User: The target is the DUF59 domain-containing protein from Eisenbacteria bacterium.

Target sequence: MNENPNDATSNATSNAAAGATPAGEAAASNAPSQQELAIRGALETVMDPEINLSVIDLGLIREVNVTEGKTLVRMMLTTPFCPYAPQMIADVKQAATSVVPQETEVEIMPDAWSPDLMPDPGLLGYSF

Starting binder sequence: SDRLLAELRRIIRRDGLPAAAPAFLAVLREMRRQGFSRDEKRAFAHKFWRIVRREIRERERAAQ

Backbone model:
């Protein structure tokens, strides 16, 4: 995580309000993490078909790496040999490519999923 | 609901966190089958997440 020089990501609730930082007299820079955050936002629409919670809700997206010409997404599954994995992979590729229009590769990690991998709900935009 | 969360917590304390994963997922699948909304499932997952973080913290403290 960038040490937060300019927090375009924390705008007002209604829409991080146009996402605009103040007109940039402080010159916020565009870091690679902006593309990662945008991809993760799009991935909120990609669902685990058995549960109907997103791959983001379940903490399945472990790494998003955007380099020139290639996006790599490392992803877990909730169960080994998930029969829906091909569809989920295709959906992840489509969502990531829609945000950063270049080749997206999805790598399935062999690690066993655990509930402690789920993200802090505050990061998902819902609160208690 | 609270009964299900208590059951999941008991599994964590008795058998460890990995043992609770299949049970937690089974609850979510059943909630979907019964027609619970995505938001309701997220709320359940959030409550469980809090239990998981607490149990991890207690286990770490006990290992000190």
């Amino acid at each position: 995580m960038n040490e937060n020089p300019n927090d375009a990501t924390s705008n007002a609730t209604s829409n991080a309000a146009a996402g605009a930082t103040p007109a940039g007299e402080a010159a916020a820079s565009n870091a690679p993490s902006q593309q990662e955050l945008a991809i993760r936002g799009a991935l909120e629409t990609v669902m685990d078909p058995e549960i109907n919670l997103s791959v983001i809700d379940l903490g399945l997206i472990r790494e998003v790496n955007v380099t020139e010409g290639k996006t790599l997404v490392r992803m877990m599954l909730t169960t080994p040999f998930c029969p829906y994995a091909p569809q989920m992979i295709a959906d992840v590729k489509q969502a990531a490519t829609s945000v950063v229009p270049q080749e997206t590769e999805v790598e399935i990690m062999p690690d066993a999923w655990s509930p402690d991998l789920m993200p802090d709900p505050g990061l998902l935009g819902y609160s208690f | 609901s609270d009964r299900l969360l208590a059951e999941l917590r008991r599994i964590i304390r008795r058998d460890g966190l990995p043992a609770a994963a299949p049970a937690f997922l089974a609850v979510l699948r059943e909630m979907r089958r019964q027609g619970f909304s995505r938001d309701e499932k997220r709320a359940f997952a959030h409550k469980f997440w809090r239990i998981v973080r607490r149990e991890i913290r207690e286990r770490e403290r006990a290992a000190q």

All structures and all gains, losses and neutral outcomes here are computed, not measured. What does F24M/R42E do to the binder?

Expert: In the starting design, the baseline, binder Phe24 on helix 2 rests against target Trp113 and Met118. Binder Arg42 on helix 3 touches target Tyr126 and forms a salt bridge with Asp57. The variant is a far poorer predicted binder and is dropped. It cannot be placed reliably on the target, so its contacts are unknown. Glutamate probably repels Asp57, and methionine gives up an aromatic face beside Trp113, but either change could be responsible.

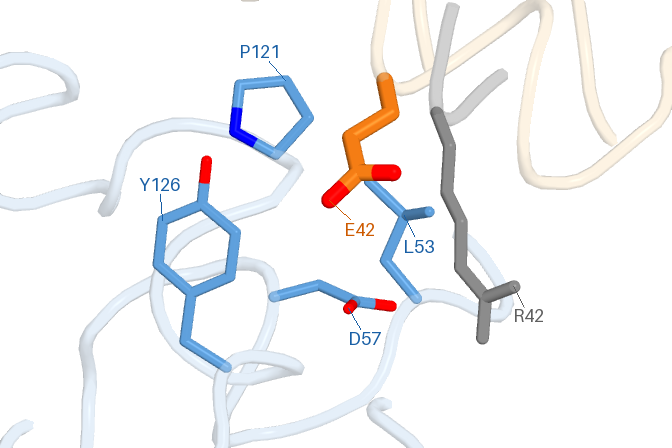
R42E is shown near target Leu53, Asp57, Pro121 and Tyr126, with the old side chain gray, the new one orange and target residues blue. Only one of the repeated predictions is pictured each time, with dashes for its possible hydrogen bonds; the discussion ignores those that don't recur across predictions.

User: What about F48Y?

Expert: Binder Phe48, on helix 3, lies against target Pro115. The modelled interface deteriorates sharply, so phenylalanine stays. Tyrosine still meets Pro115, binder Phe24 now reaches it too, and binder Arg38 gains a salt bridge to target Asp57. These contacts do not explain the loss. One possibility is that the added hydroxyl is shielded from water without finding a hydrogen-bond partner.

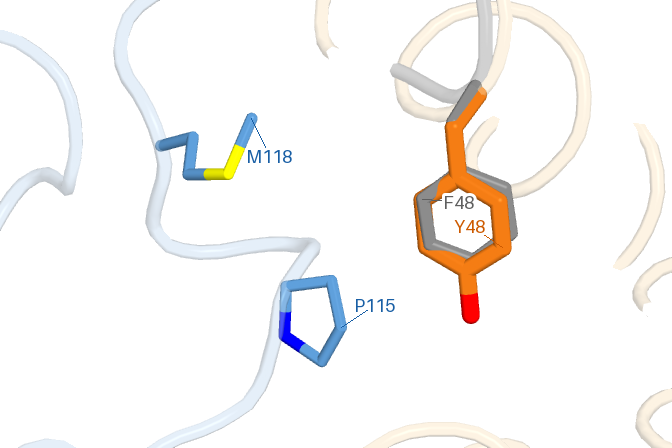
F48Y is shown with target Pro115 and Met118.

User: How does L28D/A45V fare?

Expert: Binder Leu28 on helix 2 nestles against target Ile51 and Leu53, while Ala45 on helix 3 only grazes target Met118. The pair brings a large predicted loss and is discarded. No dependable bound arrangement emerges. Burying a charged aspartate against two hydrophobic side chains is likely to be costly, although crowding by the branched valine could also contribute.

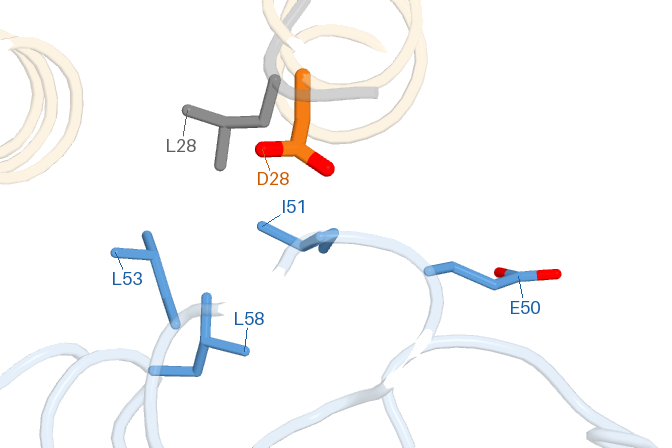
L28D, with the variant laid onto the baseline's pose, is shown near target Glu50, Ile51, Leu53 and Leu58.

User: And R32G?

Expert: Binder Arg32 on helix 2 hydrogen-bonds to the backbone of target Pro49 and touches Ile51 and Asn52. The prediction is essentially unchanged, and the baseline stands. Glycine makes no lasting target contact, while binder Lys41 trades its contact with Asn52 for a hydrogen bond to the Ile51 backbone. The arginine appears dispensable, perhaps because that new bond compensates.

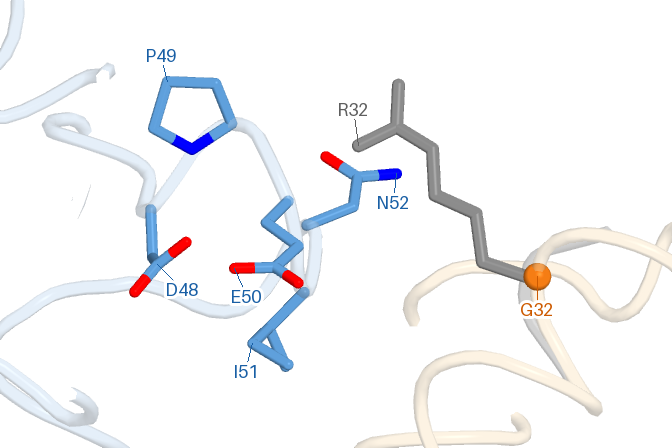
R32G is shown beside the target stretch from Asp48 to Asn52.

User: What happens with H46L/W49Y?

Expert: Both are on binder helix 3. His46 touches target Pro121 and Tyr126, and Trp49 spans target Met118, Asp120 and Pro121, with a hydrogen bond to the Met118 backbone. The calculation strongly disfavors the variant, and it is not kept. Leucine retains only Pro121, and tyrosine loses Met118 along with the hydrogen bond. Binder Arg38 gains links to the backbone of target Glu44 and to Asp57, evidently not enough. Tyrosine probably cannot reproduce the reach and bonding geometry of the indole ring, though the histidine change may share the cost.

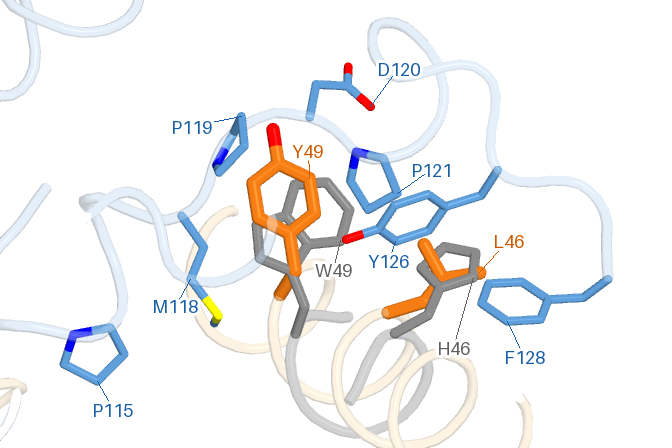
W49Y and H46L are shown with target residues including Met118, Asp120, Pro121 and Tyr126.

User: What does R38Q do?

Expert: Binder Arg38 on helix 3 leans on target Met47. The variant performs about the same in silico, so arginine remains. Glutamine instead touches target Asn52 and hydrogen-bonds to it, which suggests an exchange of similarly useful interactions.

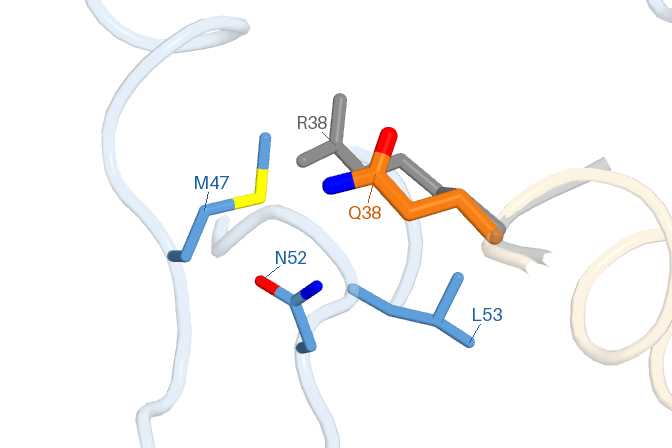
R38Q is shown with target Met47, Asn52 and Leu53.

User: How about R32N/K41I?

Expert: Binder Arg32 bonds to the backbone of target Pro49 and touches Ile51 and Asn52, while binder Lys41 on helix 3 lies along target Asn52 and Leu53. The modelled interface improves, and this variant becomes the baseline. Asparagine hydrogen-bonds to the backbones of both Pro49 and Glu50 and contacts Glu50 and Ile51. Isoleucine sits against Leu53, which binder Leu28 no longer touches. A short amide plausibly suits the exposed backbone of this loop, and a hydrophobic side chain suits Leu53, but neither change can be credited alone.

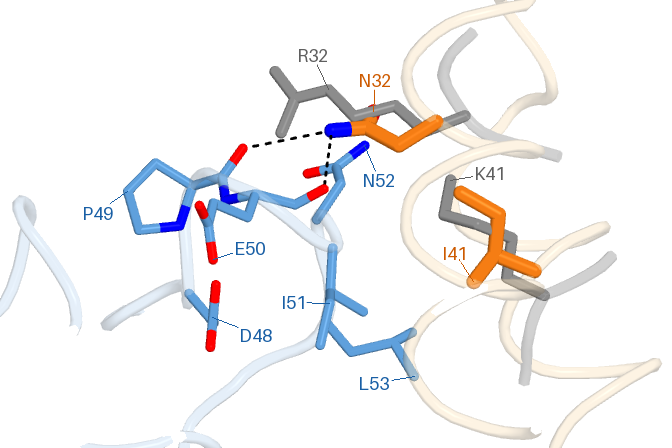
R32N and K41I are shown along the target stretch from Asp48 to Leu53.

User: What comes of D39A/W49R?

Expert: Binder Asp39 on helix 3 has no persistent target contact, whereas Trp49 covers target Met118, Asp120 and Pro121. The variant underperforms the new baseline in silico and is set aside. Alanine also makes no steady contact. Arginine keeps the Met118 backbone bond and adds target Pro119 and a salt bridge to Asp120, but leaves Pro121. Binder Ile56 gains target Asp116, while binder Leu17 loses Pro115 and Asp116, and binder Ala21 loses Trp113. Thinner packing along this target segment may outweigh the new charge pair.

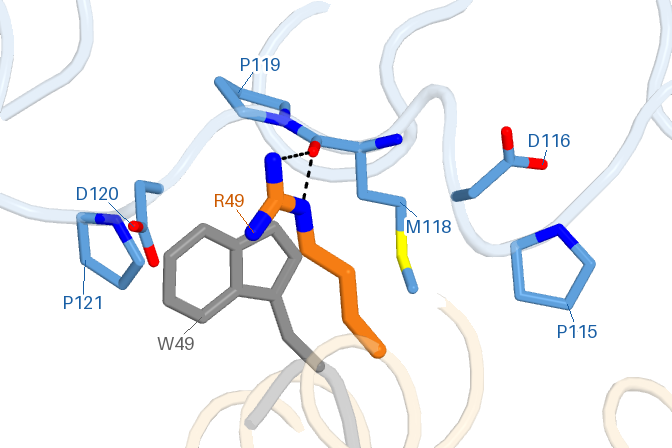
W49R is shown with target Pro115, Asp116 and Met118 through Pro121.

User: And W49R by itself?

Expert: Binder Trp49 starts with the same contacts to target Met118, Asp120 and Pro121. Replacing it is again a predicted loss, so tryptophan stays. Arginine makes the same backbone bond and salt bridge as before, and binder Ile56 again reaches target Asp116, but the helix 2 contacts survive. This change therefore suffices for a loss, probably because a flexible, charged chain cannot replace a broad ring against Pro121.

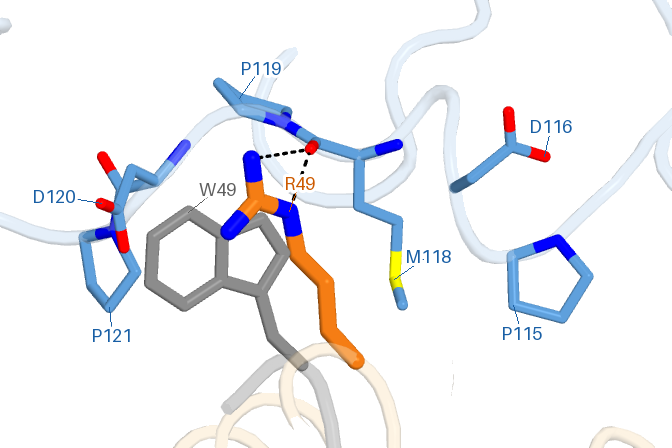
W49R alone is shown near target residues including Met118, Pro119, Asp120 and Pro121.

User: What is the effect of N32K/H46Q?

Expert: Binder Asn32 bonds to the backbones of target Pro49 and Glu50, and binder His46 touches target Pro121. The result is a poorer predicted binder, which is not carried forward. Lysine keeps the Pro49 bond and touches Ile51 and Asn52, much as arginine does, but loses Glu50. Glutamine still meets Pro121. The missing backbone bond may matter, as may the missing histidine ring, and this pair cannot separate them.

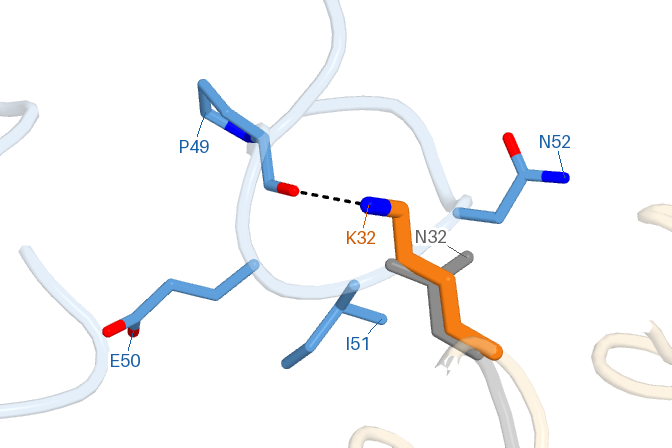
N32K is shown with target Pro49, Glu50, Ile51 and Asn52.

User: How does L17R/A21W turn out?

Expert: On binder helix 2, Leu17 contacts target Pro115 and Asp116, and Ala21 contacts target Trp113 and Pro115. The modelled interface deteriorates, and the baseline holds. Arginine finds no stable partner, and tryptophan touches Ser114 and Pro115 but not Trp113. On helix 3, Arg42 gains target Tyr126, His46 gains target Phe128, and Ile56 replaces Val52 against target Asp116. Tryptophan may be bulky enough to shift the binder, or the lost leucine packing may be the cost.

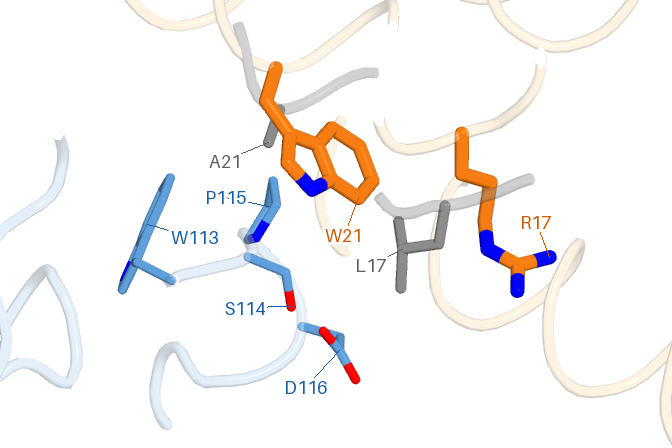
A21W and L17R are shown with target Trp113, Ser114, Pro115 and Asp116.

User: What about A21I?

Expert: Binder Ala21 offers only a methyl group to target Trp113 and Pro115. The change is favored by the calculation and joins the baseline. Isoleucine keeps both contacts and adds Ser114. Binder Ala45 now meets target Met118, and binder Ile56 meets target Asp116, which binder Leu17 releases. A medium-sized hydrophobic side chain probably fills space that alanine leaves empty while staying in touch with Trp113.

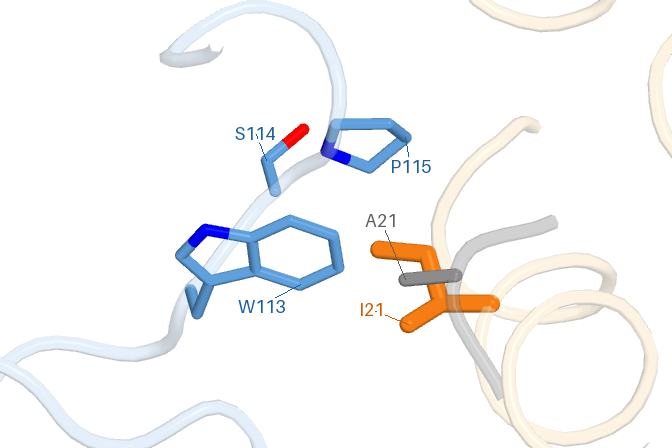
A21I is shown with target Trp113, Ser114 and Pro115.

User: What does F44M do?

Expert: Binder Phe44 on helix 3 has no sustained contact with the target. The change gives a predicted loss and is dropped. Methionine has no such contact either, so the interface offers no explanation. The ring may help hold the binder's own helices in position.

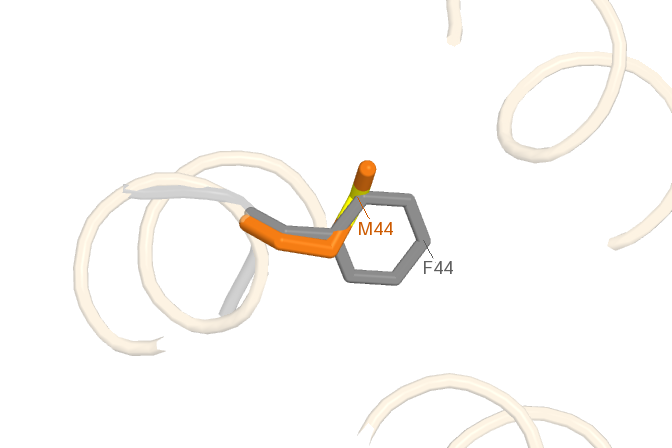
F44M is shown with no target residue close enough to draw.

User: And D39A by itself?

Expert: Binder Asp39 does not steadily engage the target. The computed effect is neutral, and aspartate is retained. Alanine gains no contact, which fits the view that W49R drives the loss when the two are paired.

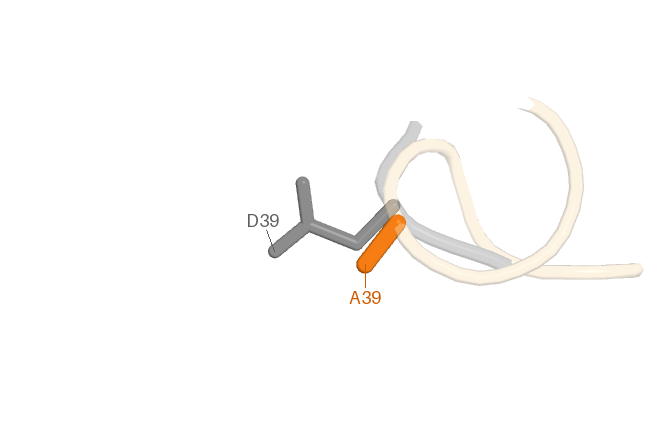
D39A is shown without target residues, as none lies near enough.

User: How does R53Q fare?

Expert: Binder Arg53 on helix 3 just brushes target Asp116. The variant comes out about level in silico, leaving the baseline as it is. Glutamine brushes Asp116 just as lightly, and binder Ile56 loses its contact there. Neither the arginine's charge nor that Ile56 contact seems to contribute much.

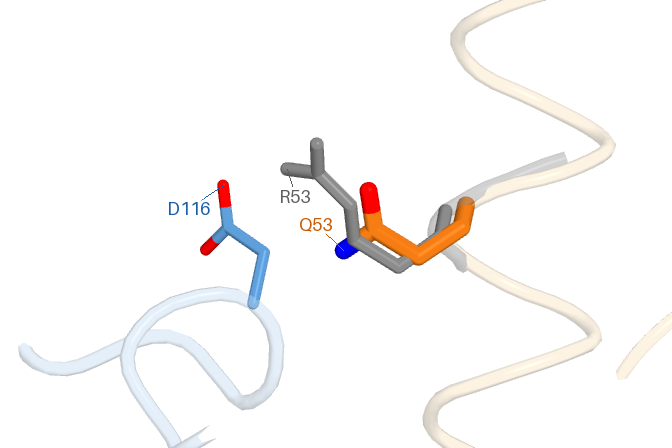
R53Q is shown with target Asp116.

User: What happens with I21S/W49R?

Expert: Binder Ile21 covers target Trp113, Ser114 and Pro115. Binder Trp49 lies across target Asp116, Met118, Asp120 and Pro121 and bonds to the Met118 backbone. The variant underperforms in silico by a wide margin and is discarded. Serine only skims isoleucine's partners. Arginine keeps the backbone bond and forms a salt bridge with Asp120, but loses Asp116 and Pro121. Since W49R alone is a smaller loss on the previous baseline, removing hydrophobic bulk at position 21 probably adds to the damage.

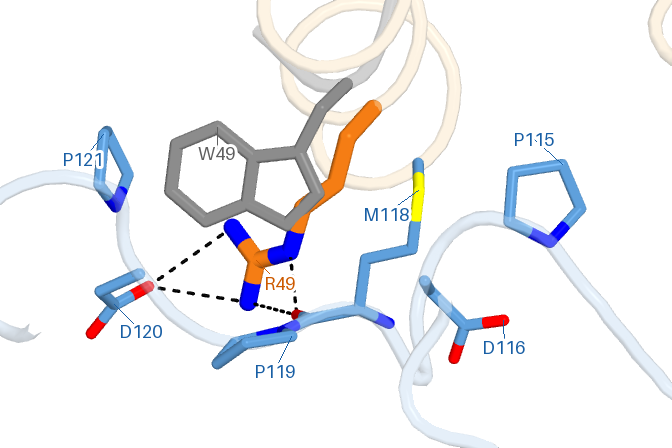
W49R is shown among target residues including Asp116, Met118, Asp120 and Pro121.

User: Which design is best overall?

Expert: It is the one carrying A21I/R32N/K41I, a far better predicted binder than the starting design, with a confidently modelled interface.

Final binder sequence: SDRLLAELRRIIRRDGLPAAIPAFLAVLREMNRQGFSRDEIRAFAHKFWRIVRREIRERERAAQ

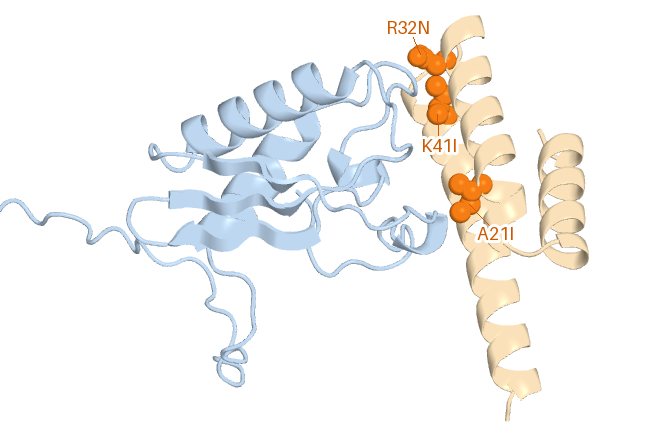
The whole final complex is shown with the target pale blue, the binder pale orange and the side chains that differ from the start as orange spheres.

User: What does this target want from a binder?

Expert: The predictions favor hydrophobic coverage of two loop-rich target segments, supported by hydrogen bonds to their backbones. Along target Trp113 to Pro121, they favor a medium-sized hydrophobic residue such as isoleucine at binder position 21, phenylalanine at 48 and tryptophan at 49, each supported by a single change. Binder Leu17, Phe24 and His46 also line this segment and look worth keeping, though that evidence comes from paired changes.

Along target Pro49 to Asp57, the favored combination is asparagine at binder position 32, bonding to the loop backbone, with isoleucine at 41 against target Leu53. Paired changes also suggest keeping a hydrophobic residue at 28 against target Ile51 and a positive charge at 42 opposite target Asp57. Binder positions 38, 39 and 53 tolerate the changes tried.

The calculation disfavors tyrosine at 48, methionine at 44 despite its lack of target contact, and arginine at 49 even with its added salt bridge. Less certainly, it argues against acidic residues at 28 or 42, tyrosine at 49, and either a very bulky or a small polar side chain at 21.